Client: The target is a bacterial ChlI/MoxR AAA lid domain-containing protein.

Target sequence: MVLRYALSLVRTSRLKGSDAPEFVSKWVQYGASVRAAQYLILGGKARALTQGRYHVSFDDIRALARPVLRHRVLLNFHAESEGITSDQVVDQLVEAVPVPASQM

Starting minibinder: MKKRVEELAKLFKKLAEDPDEAYAKAAAALDDKGDALASISVESMLEHIENMSDDDYNKIKKKLKNAITSPNKNEQLLAIVGEIIIKAAA

In silico complex, binder last:
Amino acid sequence: MVLRYALSLVRTSRLKGSDAPEFVSKWVQYGASVRAAQYLILGGKARALTQGRYHVSFDDIRALARPVLRHRVLLNFHAESEGITSDQVVDQLVEAVPVPASQM
Amino acid sequence: MKKRVEELAKLFKKLAEDPDEAYAKAAAALDDKGDALASISVESMLEHIENMSDDDYNKIKKKLKNAITSPNKNEQLLAIVGEIIIKAAA
């Protein structure tokens, strides 16, 4: 479940054309590689461990989305001319990709 | 009882202002060693902490307490988490 959610964030950032959310088509030149999903999970394990929790949650993945994806989602010049940051695009990815029913 | 886990969590909370940046950088750096991280659950890591010797546990606590006053808190966080994972996987 959590791995599938992490993969969905990464894959959504890579979508092109009519399959892509409008903000991705508009502002993203290169989406994150699939390896970024591994980084979300690994960071999530570290986050859960240091917080004393037994399992990685969807909240862990969402908390790590910005720092993990910030440098792996590359924006086009249109985004730059409008003052759009990578963090804003990552926030919209998090909003666009639904989580399964949360156990948090 | 999760007494050790709760105690470490309080110490980790003191360690970094924004630990999520450290976790993101650590994940990329640990990718070369990721087999150990990929093979072990967080649950197993926490069980190991509760079951390790008092000597091993006190060494981890000492490293955390020293790290809280260190100028390189994020690197110390990574090192301590890595040590816990390696010991739990052994």

Consultant: All structures and effects on binding here are computed predictions, presumably reasonable but not measured.

Client: After A28E in the binder, does predicted binding go down?

Consultant: No, it is predicted to go up. Ala28, on binder helix 2, hardly reaches the target's Tyr39 and Arg72. The longer glutamate rests against both and forms a salt bridge with Arg72, which probably explains the gain. Binder Asp31 also gains a hydrogen bond to Tyr39. This mutant becomes the running best.

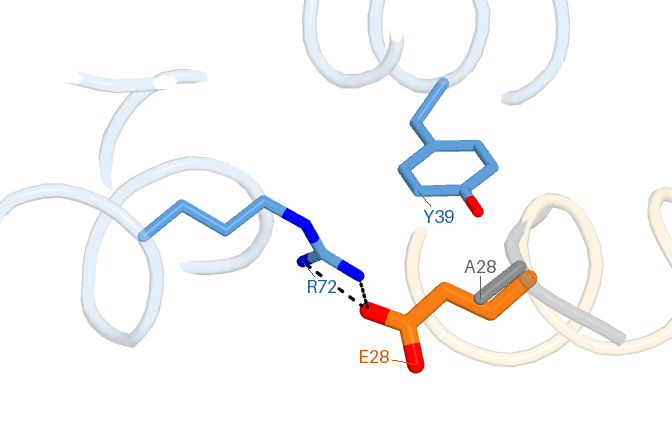
A28E, with the old side chain gray, the new one orange, and target Tyr39 and Arg72 blue. Each close-up shows one of several predicted models, with close polar atoms joined by dashes; the discussion ignores those that don't recur across predictions.

Client: Describe the predicted consequence of A38L.

Consultant: None. On binder helix 3, leucine keeps alanine's backbone hydrogen bond to target Lys45 and adds contact with target Gln38, Ile41 and Leu42. The extra packing brings no clear benefit, so alanine stays.

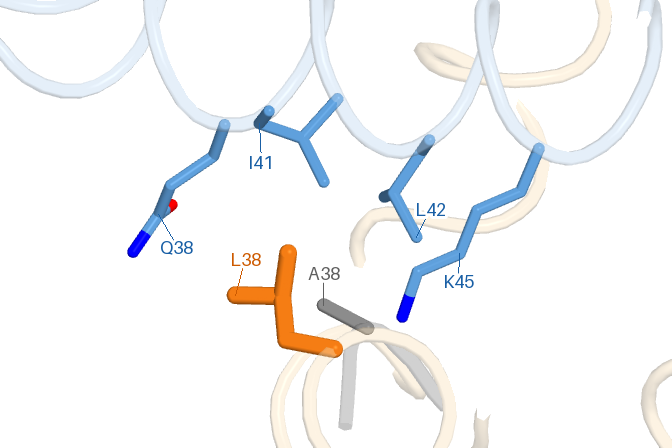
A38L beside target Gln38, Ile41, Leu42 and Lys45.

Client: What is the impact of L46Y on binding strength?

Consultant: Predicted strength decreases. Leu46, on binder helix 4, lies against target Leu49 and Tyr54. The tyrosine mutant has no reliable placement, so a poor fit for the bulky ring is only a guess.

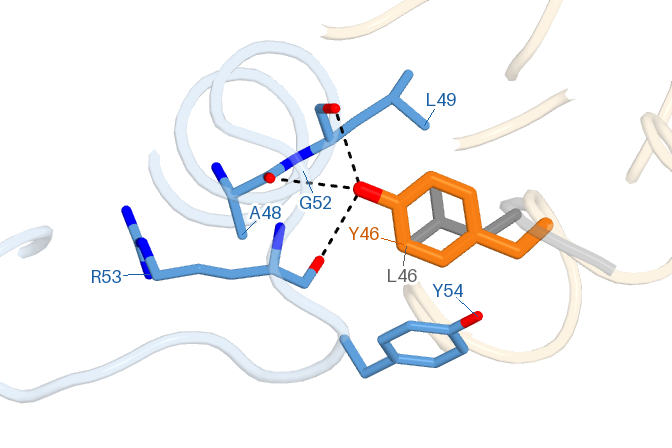
L46Y near target Leu49, Gly52, Arg53 and Tyr54.

Client: With L46F, is binding increased, decreased or unchanged?

Consultant: Decreased, in the prediction. Phenylalanine keeps leucine's contacts and adds target Gly52 and Arg53, while binder Tyr23 loses target Gly43. Both aromatic replacements fare worse, suggesting that a rigid ring suits this spot poorly.

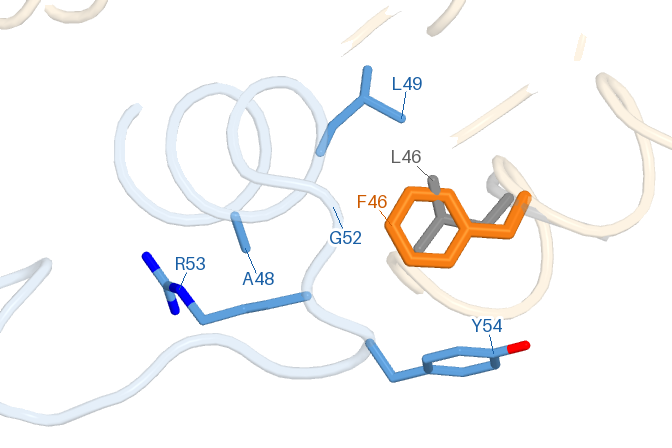
L46F near target Leu49, Gly52, Arg53 and Tyr54.

Client: Does binding go down after V5D/E21D?

Consultant: Yes, predicted binding falls sharply. In the running best, Val5 on helix 1 touches target Gly52, while Glu21 on helix 2 meets target Pro67 and pairs with Arg70. The mutant cannot be placed with confidence. A charge at a nonpolar contact or a shorter reach toward the arginine could each be responsible.

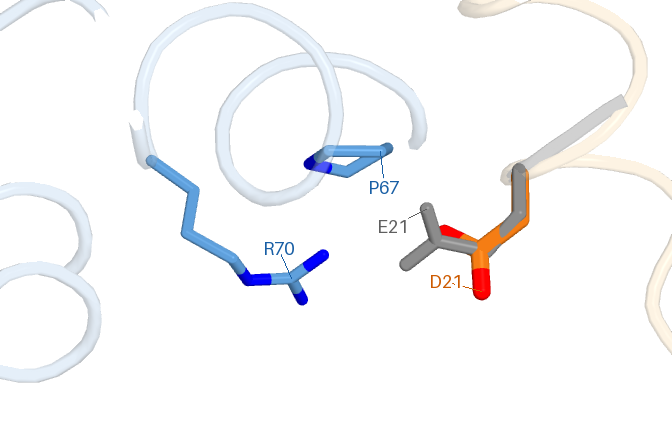
E21D with target Pro67 and Arg70.

Client: Give me a verdict on the predicted effect of V5I/E21Q.

Consultant: Decline. Binder Ile5 still touches target Gly52, but neutral Gln21 loses the salt bridge and only grazes target Pro67 and Arg70. The lost charge pair is a plausible cause, though neither edit is isolated.

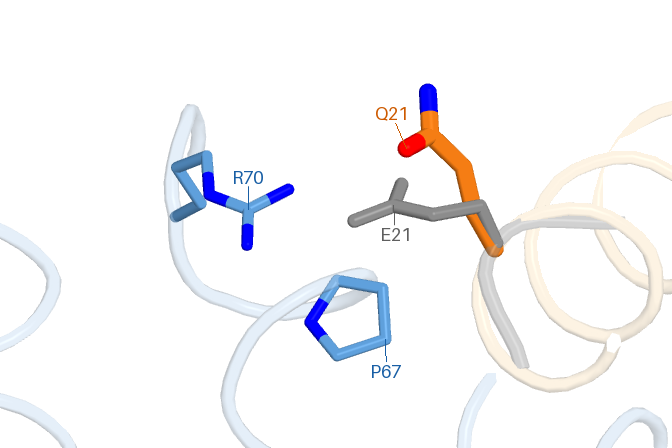
E21Q with target Pro67 and Arg70.

Client: How does L30F/I40A affect binding strength?

Consultant: Modelled strength decreases. Leu30 on binder helix 2 leans on target Leu42, whereas phenylalanine finds no lasting contact. In a binder loop, Ala40 keeps isoleucine's backbone hydrogen bond to target Lys45. Binder Leu37 gains contacts with Leu42 and Lys45, apparently without making up the loss.

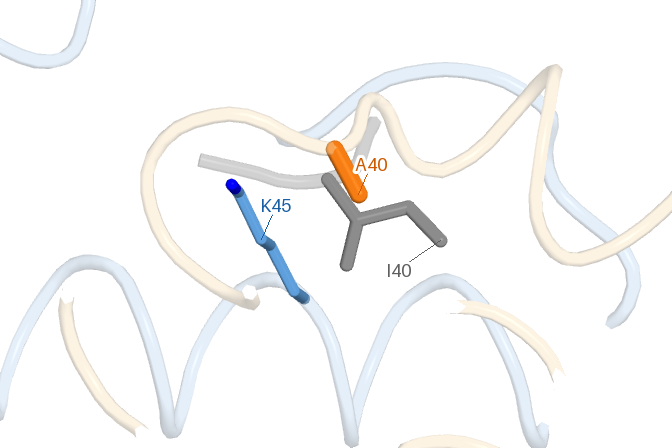
I40A beside target Lys45.

Client: Classify the effect of E43D/L77V on binding.

Consultant: Greatly decreased, as predicted binding goes. Glu43 on binder helix 4 rests against target Tyr54, and their backbones share a hydrogen bond. Leu77 on binder helix 6 only brushes target Thr50. Both side chains get shorter, but without a dependable structure the cause stays open.

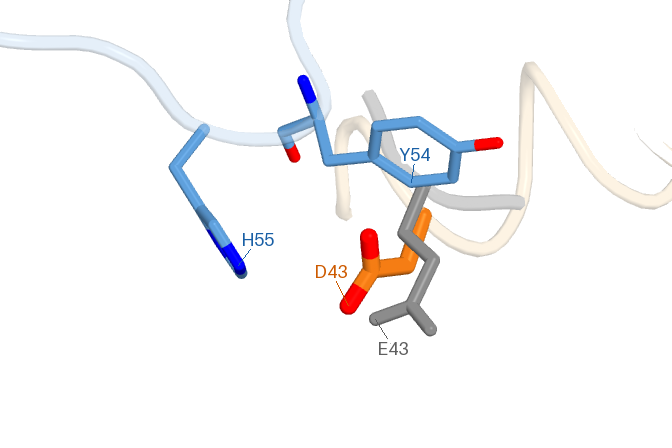
E43D with target Tyr54 and His55.

Client: After A24M/L46D, does binding drop?

Consultant: Yes, it is predicted to drop steeply, and the binder's placement becomes uncertain. Ala24 on binder helix 2 sits against target Pro67 and Val68, where methionine may lack room. Aspartate would replace leucine with a charge beside target Leu49 and Tyr54. Either could do the damage.

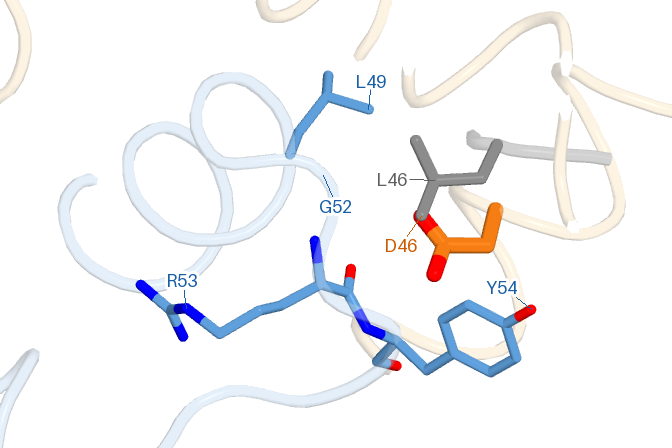
L46D near target Leu49, Gly52, Arg53 and Tyr54.

Client: Sum up the predicted consequence of Y23W.

Consultant: A large decline. Tyr23 on binder helix 2 nestles among target Gly43, Ala46, Arg47, Thr50 and Leu64, hydrogen bonding to Thr50. Tryptophan may be too large for that niche, although the mutant gives no trustworthy arrangement to confirm it.

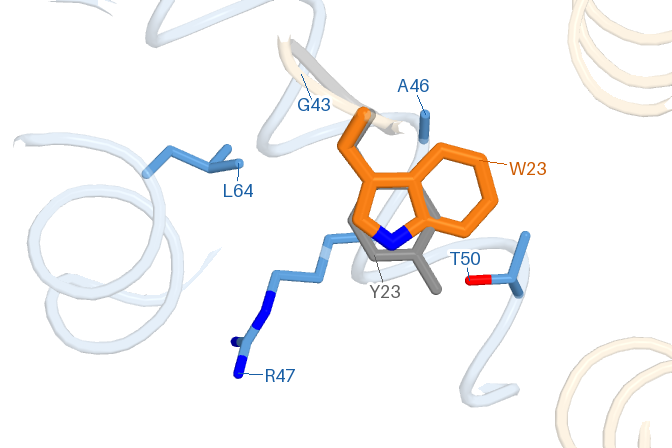
Y23W among target Gly43, Ala46, Arg47, Thr50 and Leu64.

Client: Identify the impact of V42R on binding strength.

Consultant: Computed strength decreases greatly. Val42 on binder helix 4 fits among target Lys45, Ala48, Leu49 and Tyr54. The mutant has no reliable bound structure, but a long, positive side chain probably suits neither this compact, largely nonpolar site nor its lysine.

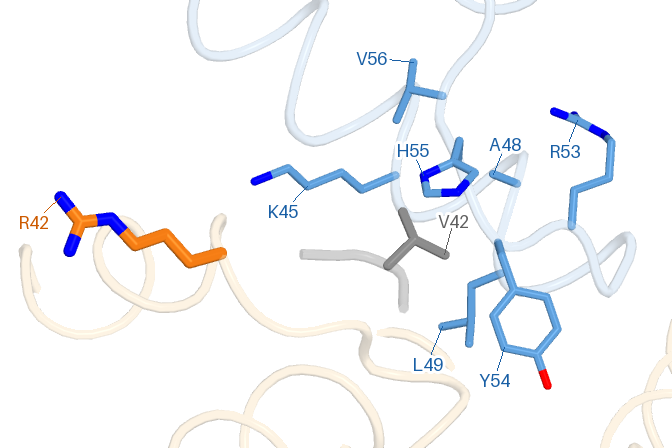
V42R laid onto the earlier design's pose, with target Lys45, Ala48, Leu49 and Tyr54.

Client: Is binding increased, decreased or unchanged with G34M?

Consultant: Greatly increased, in the prediction. Gly34 on binder helix 3 has no consistent contact, while methionine lies across target Gln38, Tyr39 and Leu42. Binder Leu37 and Ile85 also meet Leu42, and Leu37 gains a backbone hydrogen bond to target Lys45. Covering this patch seems to outweigh binder Tyr23 and Met45 losing target Gly43 and Lys45, respectively. G34M joins A28E in the running best.

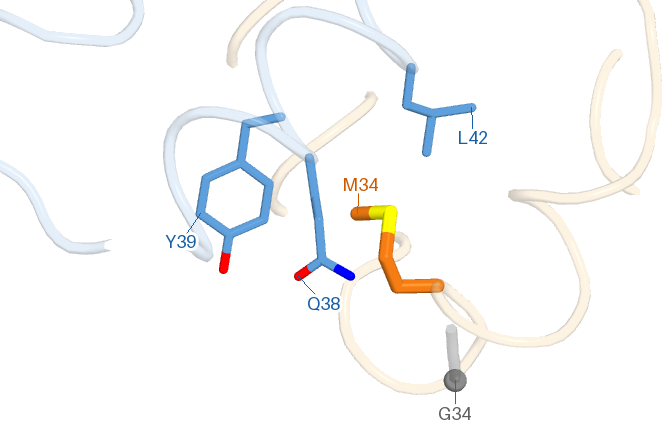
G34M with target Gln38, Tyr39 and Leu42, the old binder laid onto the new pose.

Client: Does D35E make binding go down?

Consultant: No, predicted binding stays about level. Asp35 on binder helix 3 skims target Gln38, while glutamate reaches a salt bridge with target Arg35. Binder Asp31 already pairs with that arginine, so another partner may add little. The edit is not kept.

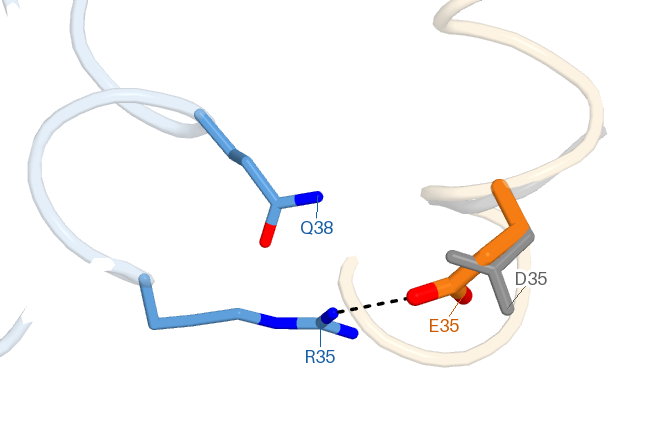
D35E with target Arg35 and Gln38.

Client: What is predicted for L46M/I84L?

Consultant: Improvement. Binder Met46 keeps target Leu49 and Tyr54 and adds Gly52 and Arg53, while Leu84 on binder helix 6 touches Leu49 as isoleucine does. Binder Tyr23 regains target Gly43, though binder Val5, Glu21 and Leu30 lose some packing. Phenylalanine reaches the same residues as Met46 yet fares worse, so flexibility may matter, but I84L could also be responsible. Both edits enter the running best.

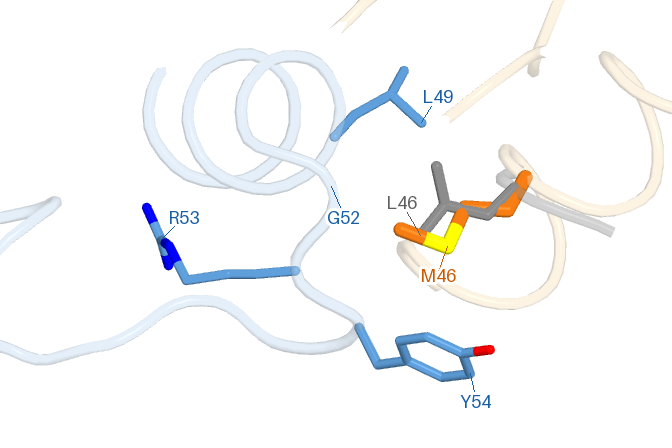
L46M near target Leu49, Gly52, Arg53 and Tyr54.

Client: What does F12H/A27S do to binding strength?

Consultant: Predicted strength decreases sharply. His12 on binder helix 1 retains the contact with target Thr50. Ser27 on binder helix 2 keeps target Tyr39 and Leu42, adding a hydrogen bond to the Tyr39 backbone. The contacts don't explain the loss; burying more polar groups may be costly.

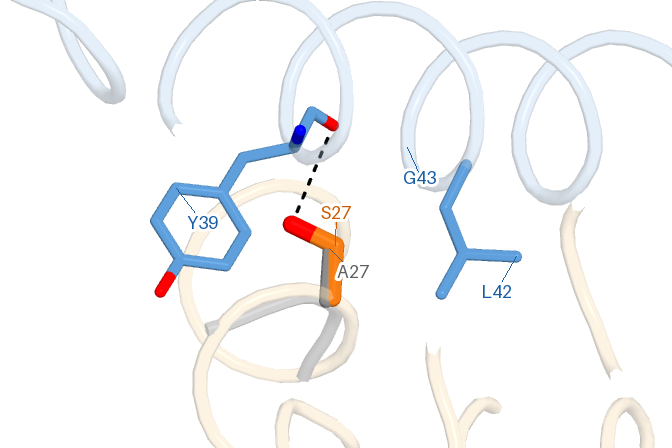
A27S with target Tyr39, Leu42 and Gly43.

Client: How would you classify the effect of M34F/I85V?

Consultant: Decreased predicted binding. Binder Phe34 keeps target Gln38 and Leu42 but loses Arg35 and Tyr39, both touched by methionine in the running best. Binder Tyr23, Glu28 and Asp31 also lose contacts. Val85 on binder helix 6 still meets target Ala46, so I suspect the ring, without being able to separate the edits.

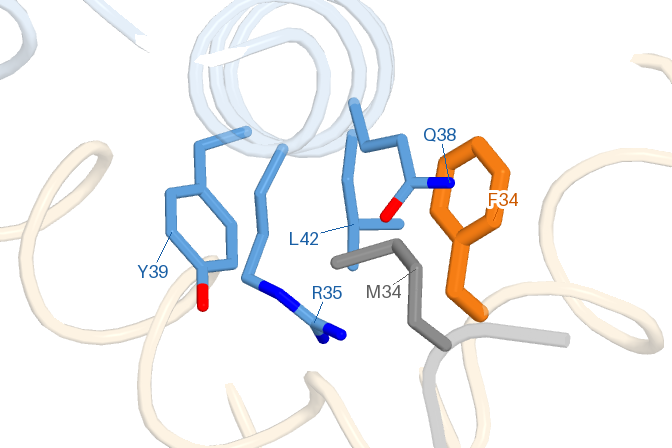
M34F with target Arg35, Gln38, Tyr39 and Leu42.

Client: After K2Y/Y23I, does binding go down?

Consultant: No, it is expected to stay about level. Binder Ile23 keeps target Gly43, Arg47 and Leu64 but gives up Ala46 and Thr50, including the hydrogen bond. In a binder loop, Tyr2 settles against target Tyr54, which lysine scarcely reaches. The edits may offset each other, and neither is kept.

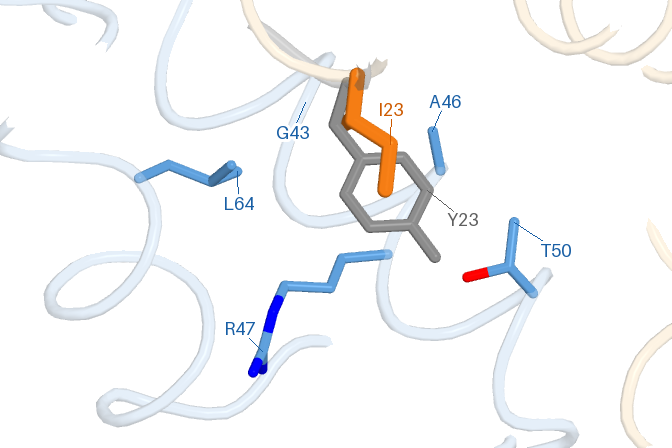
Y23I among target Gly43, Ala46, Arg47, Thr50 and Leu64.

Client: Describe the predicted consequence of V5L.

Consultant: Decline. In the running best, Val5 only grazes target Leu49 and Gly52. Leucine makes fuller contact with Leu49, so the contacts leave this loss unexplained.

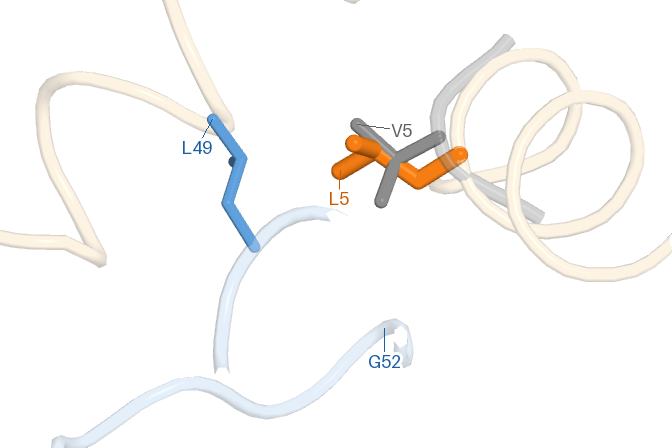
V5L beside target Leu49 and Gly52.

Client: Which design is best overall?

Consultant: The one carrying A28E/G34M/L46M/I84L. It has a confidently modelled interface and is predicted to bind far better than the start.

Its sequence: MKKRVEELAKLFKKLAEDPDEAYAKAAEALDDKMDALASISVESMMEHIENMSDDDYNKIKKKLKNAITSPNKNEQLLAIVGELIIKAAA

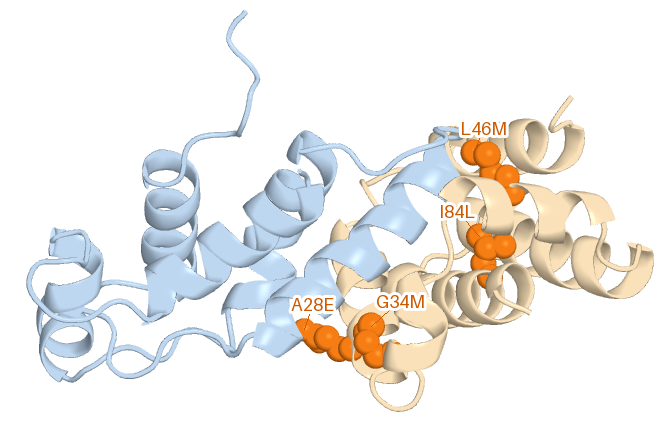
The final complex, with the target pale blue, the binder pale orange and side chains that differ from the start as orange spheres.

Client: What does this target want from a binder?

Consultant: The predictions favor nonpolar packing supported by acidic residues facing the target's arginines. Binder Met34 covers target Tyr39 and Leu42, the largest gain from a single edit. Around target Leu49 and Tyr54, they favor the binder's compact Val42 and its Met46 and Leu84 combination. Binder Tyr23 fills the niche by target Thr50, though isoleucine is tolerated alongside K2Y. Binder Asp20, Glu21, Glu28 and Asp31 pair with target Arg47, Arg70, Arg72 and Arg35, respectively.

On the binder, the predictions disfavor tryptophan at 23, arginine at 42, phenylalanine or tyrosine at 46, and leucine at 5. Paired edits also caution, less directly, against rings at 30 and 34, changing Glu21, and making nonpolar contact positions polar. Extra contacts alone are not enough: the predictions appear to favor side chains whose size, shape and charge fit the patch they cover.